Student: Which surface of the target does this binder cover?

Tutor: Mostly loops, on an EfeO-type cupredoxin-like domain-containing protein from Nitrospira. One stretch presents isoleucine, threonine and proline, and another an exposed run of leucines, tryptophan and prolines flanked by basic residues. The structures and binding changes we discuss are all computed, with no measurement to confirm them.

Student: The target sequence is: MGACRLIGAVGLMIALQVAGTQAADVAQPVPPFVVPMAADGVQRATIILDSYSYTPNHVIVEAGKPVELTLTSVTTITPHNFIIKELSVEQDVSAGKTITIKFTPTQTGTFPIYCDKRLWPLPSHRNKGMEGKFEVK

The starting binder, a helical minibinder, is: GEPLEGESEEEYRLRIRNMAERSVLSFREDYGVSKKLSKEEIEEFRKEVAEELREAFPGNERFIREFLRFLRYFLRKYFQ

This is the structural model for those sequences.
């Protein structure tokens, strides 16, 4: 009759240790997105802009090969942009719009992606978490 | 968002109004002068701003209410 007392306690201890999966939402990093190279040699990816995020927010490409990024904003009215200052990429993406940008990065490194829009007096979108990493290997 | 020391009711309301207008004018620069917004789009945007205002100015219901009222007014003025 008291089987639930110890099995429950042991199960909870096991679930807490196996609930490293439950703790995963606390500590587990999101793996970066490695952009696949298409058969034509172009590295194509889609990045979803929402308030206040890029998805994916860590993108890896190969240097010296063409990149095509399709930027889709899924917001109703809030404007966003996509800035990688070190690569001279600055693209406004109006609410509900899809824009494709093309460039060939030759400089290797990891560069910030961010949105610099804001509704004054509220914090900038970057300060609200709208940032990421663009890695060129 | 709180009233300043010595600020009258009228001065505070004017400051909120000016904040809302400045916000809409900055927003308009992003969209260009020919953009029009439906009443439904304006209300959806106001819902989003309300959530952010409650986070940024928790418990300041008067500021939030007045800012949102002026926000609607200026969105209609500049995007209708």
């Amino acid at each position: 009759m008291g089987a639930c007392r110890l099995i429950g306690a042991v199960g909870l201890m096991i679930a807490l240790q196996v609930a490293g999966t439950q703790a995963a939402d606390v500590a587990q990093p999101v793996p970066p997105f490695v952009v696949p190279m298409a058969a034509d040699g172009v590295q194509r990816a889609t990045i979803i802009l929402d308030s206040y995020s890029y998805t994916p927010n860590h993108v890896i490409v190969e240097a010296g090969k063409p990149v095509e990024l399709t930027l889709t904003s899924v917001t109703t009215i809030t404007p966003h942009n996509f800035i990688i200052k070190e690569l001279s990429v600055e693209q406004d993406v109006s609410a509900g719009k899809t824009i494709t940008i093309k460039f060939t990065p030759t400089q290797t490194g990891t560069f910030p992606i961010y949105c610099d829009k804001r509704l004054w007096p509220l914090p900038s979108h970057r300060n609200k978490g709208m940032e990421g990493k663009f890695e060129v290997k | 968002g709180e009233p300043l020391e010595g600020e009258s009711e009228e001065e505070y309301r004017l400051r909120i109004r000016n904040m809302a207008e400045r916000s809409v004018l900055s927003f308009r620069e992003d969209y260009g002068v020919s953009k029009k917004l439906s009443k439904e789009e304006i209300e959806e945007f106001r819902k989003e701003v309300a959530e952010e205002l409650r986070e940024a100015f928790p418990g300041n219901e008067r500021f939030i209410r007045e800012f949102l009222r002026f926000l609607r007014y200026f969105l209609r003025k500049y995007f209708q």

The first trial puts alanine in place of the binder's Glu44, which grazes the target's Thr76 from helix 2. Does that do anything to predicted binding at all?

Tutor: Not really, it's neutral. Ala44 has no lasting contact, and the binder's Tyr31 picks up the target's Ala95. The glutamate probably contributes little, and the starting design remains the running best.

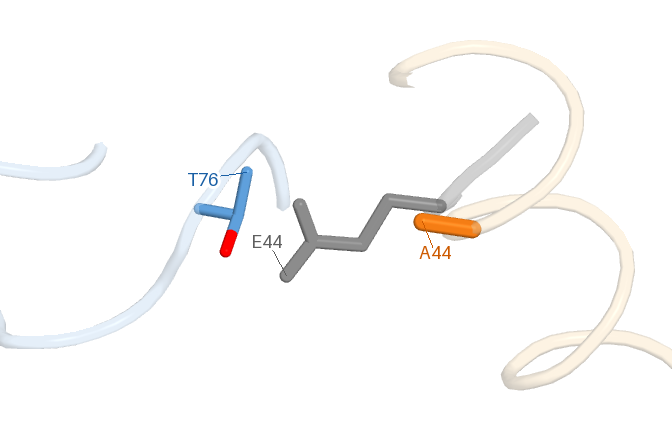
Alanine in place of Glu44 near the target's Thr76, with the old side chain gray, the new one orange and target residues blue. The close-ups each come from a single predicted structure, whose polar contacts are dashed; a bond that most other predictions lack is treated as absent in the text.

Student: Take methionine in place of Leu37 and asparagine in place of Phe45. Both old residues rest on the target's Ile77, and Phe45 also meets its Leu119. Is this variant worse at binding than the running best?

Tutor: Yes, it's predicted to be worse, and is dropped. Its pose is too uncertain to read contacts from. A polar asparagine may suit those greasy partners poorly, but the two mutations can't be separated.

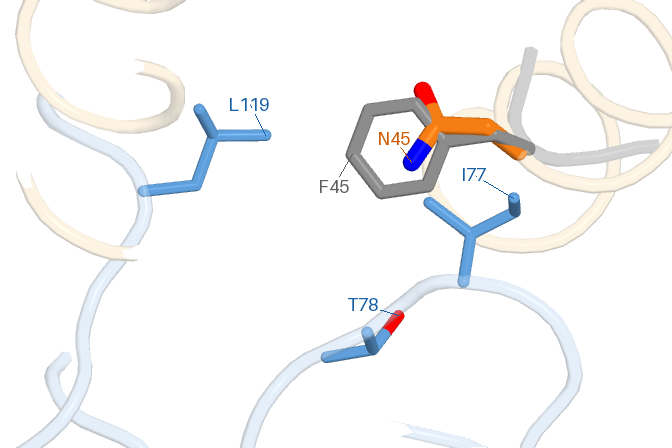
Asparagine in place of Phe45, with the target's Ile77, Thr78 and Leu119.

Student: The binder's Lys35 sits in a loop with no lasting target contact. Does arginine in its place strengthen binding?

Tutor: Yes, predicted binding strengthens, making this the running best. Arg35 brushes the target's Thr76 and Ile77, while the binder's Tyr31 gains the target's Thr78 and His125. Arginine's broad tip may help settle this edge of the interface.

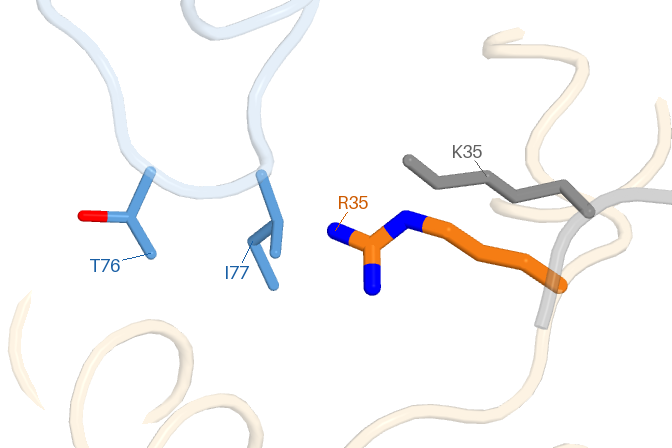
Arginine in place of Lys35, with the target's Thr76 and Ile77.

Student: Before I put methionine in place of Phe45 on the order sheet, does it hurt binding? That ring lies against the target's Ile77 and Leu119.

Tutor: Yes, modelled binding suffers, so Phe45 stays. Methionine reaches both partners, but a flexible chain probably fits them less snugly than a flat ring.

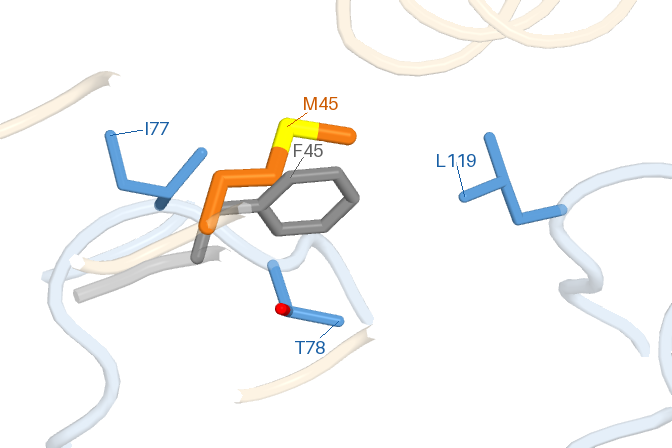
Methionine in place of Phe45, with the target's Ile77, Thr78 and Leu119.

Student: How would phenylalanine in place of Tyr12, valine in place of Ile64 and tyrosine in place of Phe79 change the interaction? These binder residues, in helices 1 and 3, make no lasting target contact.

Tutor: They're predicted to strengthen it, and all three carry forward. None of the new residues engages the target, yet the binder's Leu53 now meets the target's Leu122, and its Phe67 the target's Pro121. The helices may sit slightly differently, though no single mutation can be credited.

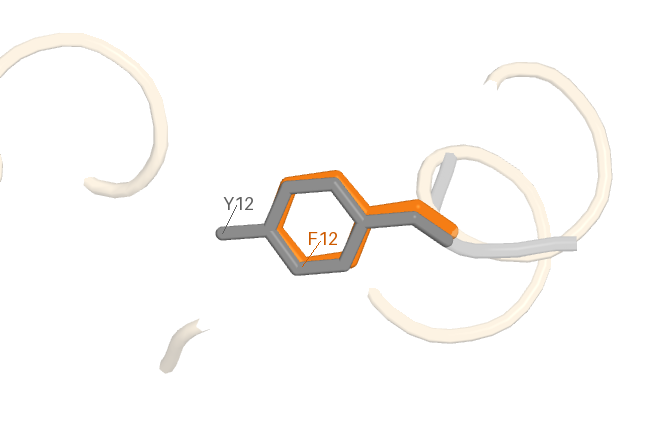
Phenylalanine in place of Tyr12, with no target residue close enough to draw.

Student: With arginine in place of Leu25 in helix 1 and phenylalanine in place of Leu71 in helix 3, does the binder still hold on as well? Neither leucine has a regular partner on the target.

Tutor: Yes, and even better by prediction, so this becomes the running best. Arg25 stays clear of the target, while Phe71 skims its Leu119. The binder's Ser23, Phe57 and Glu52 engage the target's Trp120, Pro121 and Lys128 respectively, although its Glu48 and Glu55 lose polar links. Closer packing around the hydrophobic loop may explain the pair's gain.

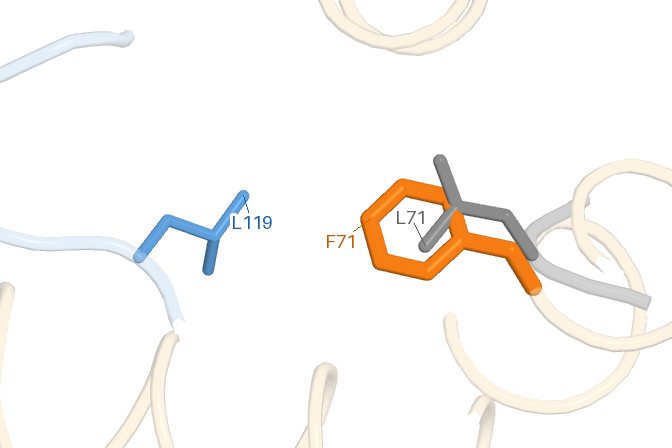
Phenylalanine in place of Leu71, with the target's Leu119.

Student: In helix 2, take serine in place of Glu41, tyrosine in place of Phe45 and tryptophan in place of Val49. On the target, the first leans on Ile77, the second on Ile77 and Leu119, and the third grazes Leu119 and Leu122. Does this affect binding at all?

Tutor: Yes, it greatly weakens predicted binding, and none is kept. Ser41 only skims Ile77, Tyr45 hydrogen-bonds to Ile77's backbone but leaves Leu119, and Trp49 presses on Leu119, Pro121 and Leu122. Meanwhile the binder's Ser23 and Ser26 lose contacts with the target's Trp120. The added bulk may displace helix 1.

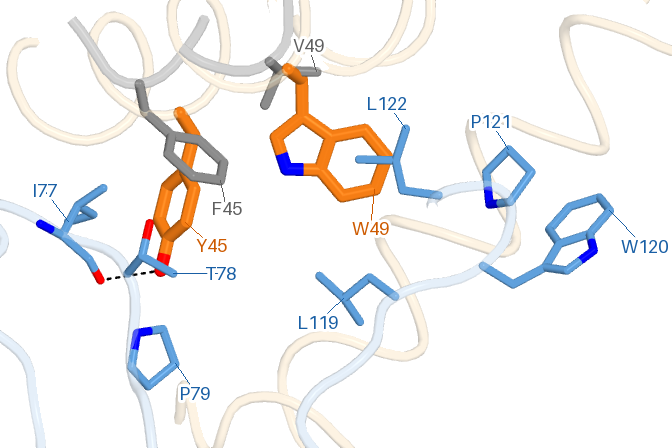
Tyrosine in place of Phe45 and tryptophan in place of Val49, with the target's Ile77 to Pro79 and Leu119 to Leu122.

Student: Tyr31, in helix 1, touches the target's Thr78, Pro79, Lys117, Arg118 and Leu119, and hydrogen-bonds to its His125. Is the variant with asparagine in its place worse than the running best?

Tutor: Yes, it's predicted to be worse, so Tyr31 stays. Asn31 keeps only Pro79, and the binder's Ser26 again loses the target's Trp120. Asparagine seems too short to span both loops as the ring and its hydroxyl do.

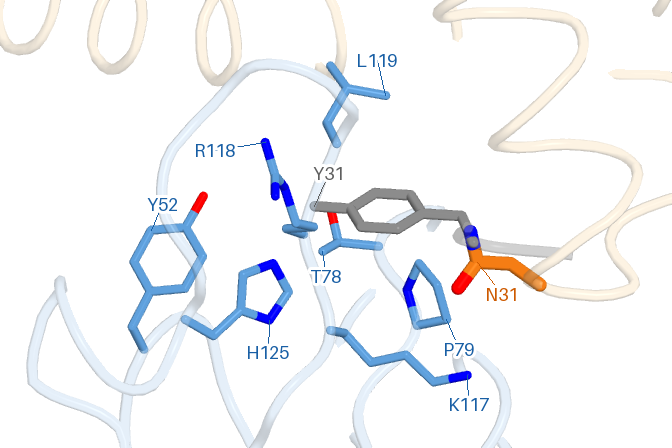
Asparagine in place of Tyr31, with target residues including Thr78, Pro79, Leu119 and His125.

Student: Does glutamine in place of Phe27 strengthen binding? That helix 1 ring covers the target's Ile77 and Leu119.

Tutor: No, computed binding gets much weaker, and Phe27 stays. Gln27 keeps only Leu119. The binder's Ser26 loses the target's Trp120, and its Glu52 the salt bridge to Lys128. A polar amide is probably a poor cover for this hydrophobic patch.

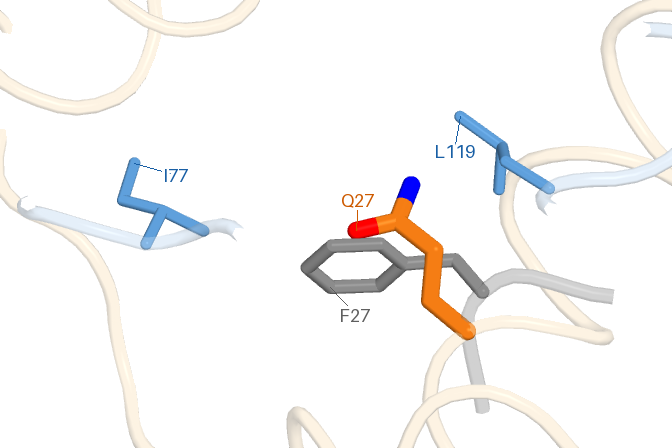
Glutamine in place of Phe27, with the target's Ile77 and Leu119.

Student: Before I order phenylalanine in place of Leu37, does it hurt binding? This loop leucine now just grazes the target's Ile77.

Tutor: Yes, predicted binding suffers badly, so Leu37 stays. Phe37 lies more fully against Ile77, but the binder's Ser26 and Phe57 lose packing on the target's Trp120 and Pro121. A bigger group here may tip the binder away from the other loop.

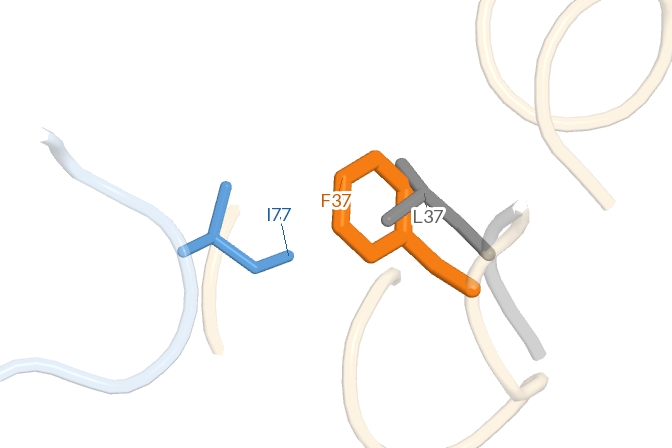
Phenylalanine in place of Leu37, with the target's Ile77.

Student: Ser26, in helix 1, nestles against the target's Trp120 and hydrogen-bonds to its backbone. How would asparagine in its place change the interaction?

Tutor: It's expected to weaken it, so the serine stays. Asn26 still touches Trp120, but the hydrogen bond is gone. The short hydroxyl seems to reach that backbone in a way the amide doesn't.

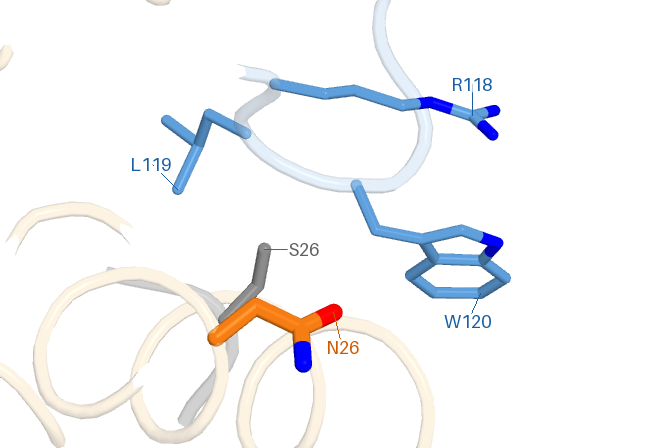
Asparagine in place of Ser26, with the target's Arg118, Leu119 and Trp120.

Student: The binder's Tyr78, in helix 3, has no lasting target contact. With glutamate in its place, does the binder hold on as well as before?

Tutor: Yes, and even better in the prediction, so this is the running best. Glu78 doesn't engage the target either, and the binder's Tyr31 and Glu41 lose touch with the target's Lys117 and Ile77 respectively. The contacts don't explain the gain.

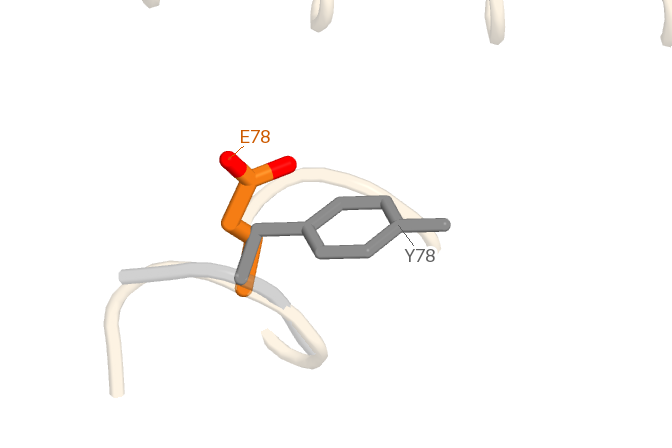
Glutamate in place of Tyr78, with no target residue close enough to draw.

Student: Consider lysine in place of Ser26, which bonds to the backbone of the target's Trp120, with tryptophan in place of Phe57, a loop residue resting on the target's Pro121. Does that do anything to binding?

Tutor: Yes, it weakens predicted binding, and both are dropped. Lys26 touches Trp120 without the hydrogen bond. Trp57 keeps Pro121, but the binder's Phe67 loses it. Either mutation could be responsible.

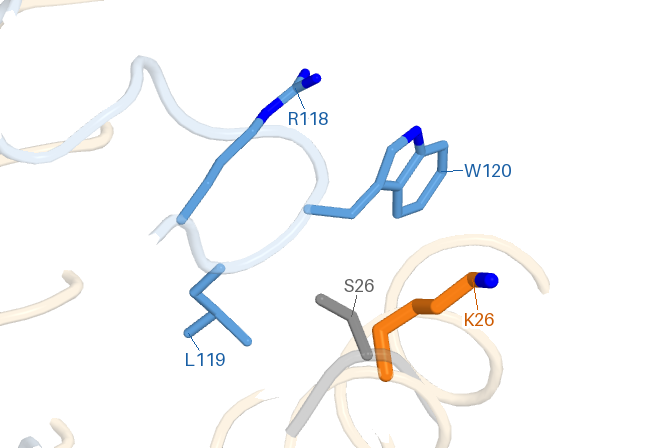
Lysine in place of Ser26, with the target's Arg118, Leu119 and Trp120.

Student: In helix 1, take leucine in place of Met19, alanine in place of Arg22 and glutamate in place of Asp30. The first two lie against the target's Trp120, and the third grazes its Lys117 and Arg118. Is this worse than the running best?

Tutor: Yes, it's computed to be worse, so none is kept. All three keep their partners, leaving no clear explanation. Shorter side chains at 19 and 22 might cover the tryptophan less fully.

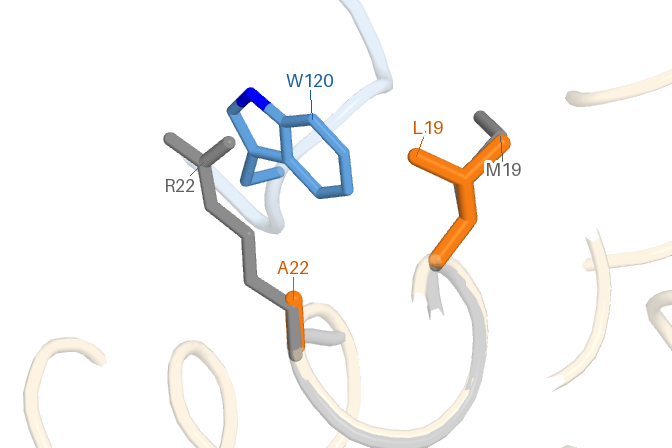
Leucine in place of Met19 and alanine in place of Arg22 beside the target's Trp120, with the old binder laid onto the new pose.

Student: Does tryptophan in place of Phe45, whose ring meets the target's Ile77 and Leu119, strengthen binding?

Tutor: No, predicted binding gets far weaker, and Phe45 stays. Trp45 keeps Ile77 but trades Leu119 for Pro79, and the binder's Phe27 loses Ile77, though new hydrogen bonds form elsewhere. With methionine also faring worse, this site seems to need phenylalanine's particular size and shape.

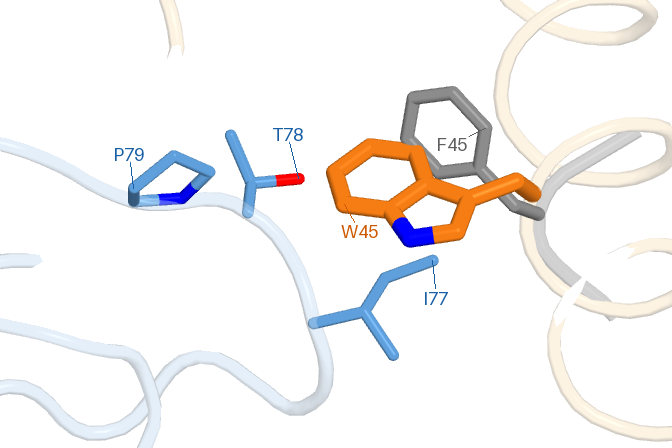
Tryptophan in place of Phe45, with the target's Ile77, Thr78 and Pro79 and the old binder laid onto the new pose.

Student: Before threonine in place of Glu48 goes on the order sheet, does it hurt binding? This helix 2 glutamate skims the target's Thr78.

Tutor: No, it's essentially neutral by prediction, and the running best stands. Thr48 has no lasting contact, so that light touch probably matters little.

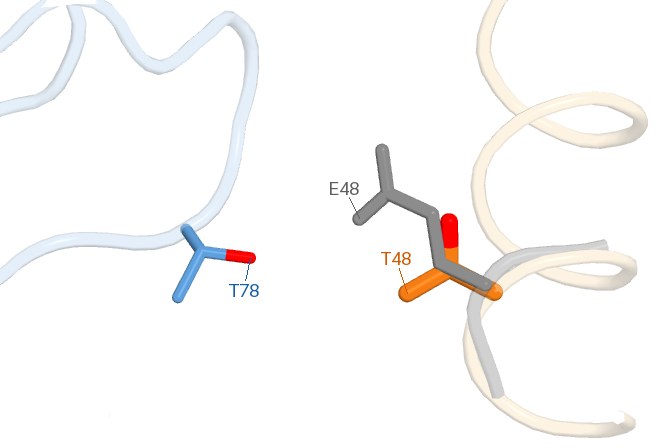
Threonine in place of Glu48, with the target's Thr78.

Student: How would proline in place of Glu5 change the interaction? It sits in the binder's opening loop, without a regular target partner.

Tutor: It likely wouldn't change predicted binding, and Glu5 stays. Pro5 doesn't engage the target either, and the loop seems to tolerate its stiffness.

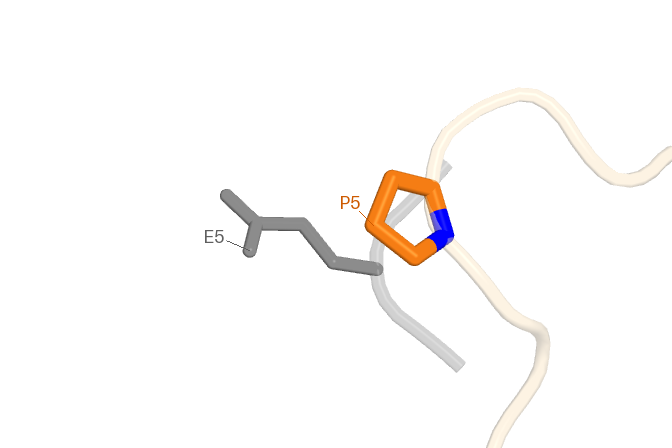
Proline in place of Glu5, with no target residue close enough to draw.

Student: With phenylalanine in place of Ser26, the residue bonded to the backbone of the target's Trp120, does the binder still hold on as well?

Tutor: No, it's predicted to hold on less well, so Ser26 stays. The ring touches Trp120 but offers no hydroxyl. Asparagine, lysine and phenylalanine all lose the same hydrogen bond, suggesting it matters more than bulk.

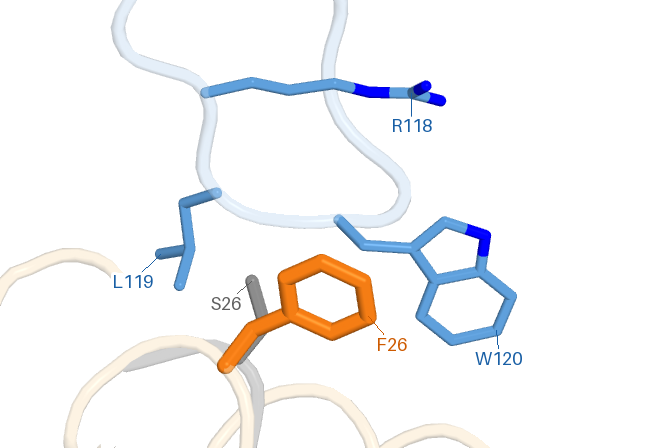
Phenylalanine in place of Ser26, with the target's Arg118, Leu119 and Trp120.

Student: Take phenylalanine in place of Leu37 with tyrosine in place of Phe67. The old residues rest on the target's Ile77 and Pro121 respectively. Does this affect binding at all?

Tutor: Yes, it weakens modelled binding sharply, and both are dropped. Phe37 keeps Ile77, while Tyr67 only grazes Pro121. The binder's Ser26 and Phe57 again lose the target's Trp120 and Pro121. Phe37 alone gave a similar result, so it may account for much of this.

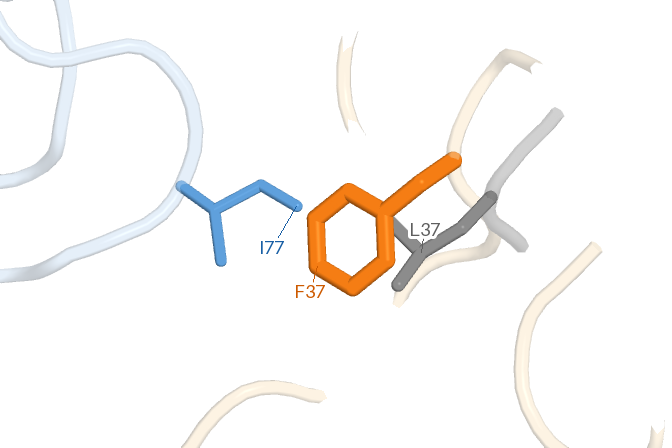
Phenylalanine in place of Leu37, with the target's Ile77.

Student: Which design is best overall?

Tutor: The one carrying Phe12, Arg25, Arg35, Val64, Phe71, Glu78 and Tyr79. It's predicted to bind far better than the start, with a confidently modelled interface. Its sequence is: GEPLEGESEEEFRLRIRNMAERSVRSFREDYGVSRKLSKEEIEEFRKEVAEELREAFPGNERFVREFLRFFRYFLRKEYQ

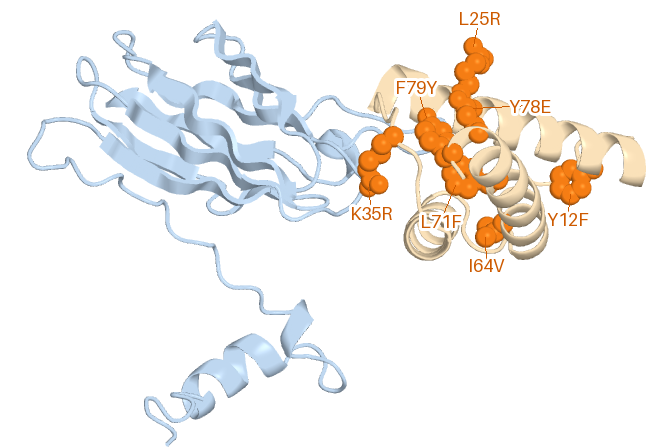
The final complex, with the target pale blue, the binder pale orange and side chains that differ from the start as orange spheres.

Student: So what does this target want from a binder?

Tutor: The predictions favor phenylalanines at binder positions 27 and 45 over the target's Ile77 and Leu119, with leucine at 37 beside Ile77. They favor tyrosine at 31, spanning both loops and bonding to the target's His125, and a small serine at 26, bonding to the backbone of its Trp120.

The binder's Met19, Arg22 and Ser23 also surround that tryptophan. Its Leu53, Phe57 and Phe67 cover the target's Pro121 and Leu122, and its Glu52 pairs with the target's Tyr52 and Lys128, though none of these binder residues is tested alone.

The predictions argue against shorter polar residues at 27 or 31, larger ones at 26, a ring at 37, and either methionine or tryptophan at 45. Positions 5, 44 and 48 tolerate the changes tried. The predicted gains all come from mutations at or beyond the rim of the interface, with its central side chains left in place.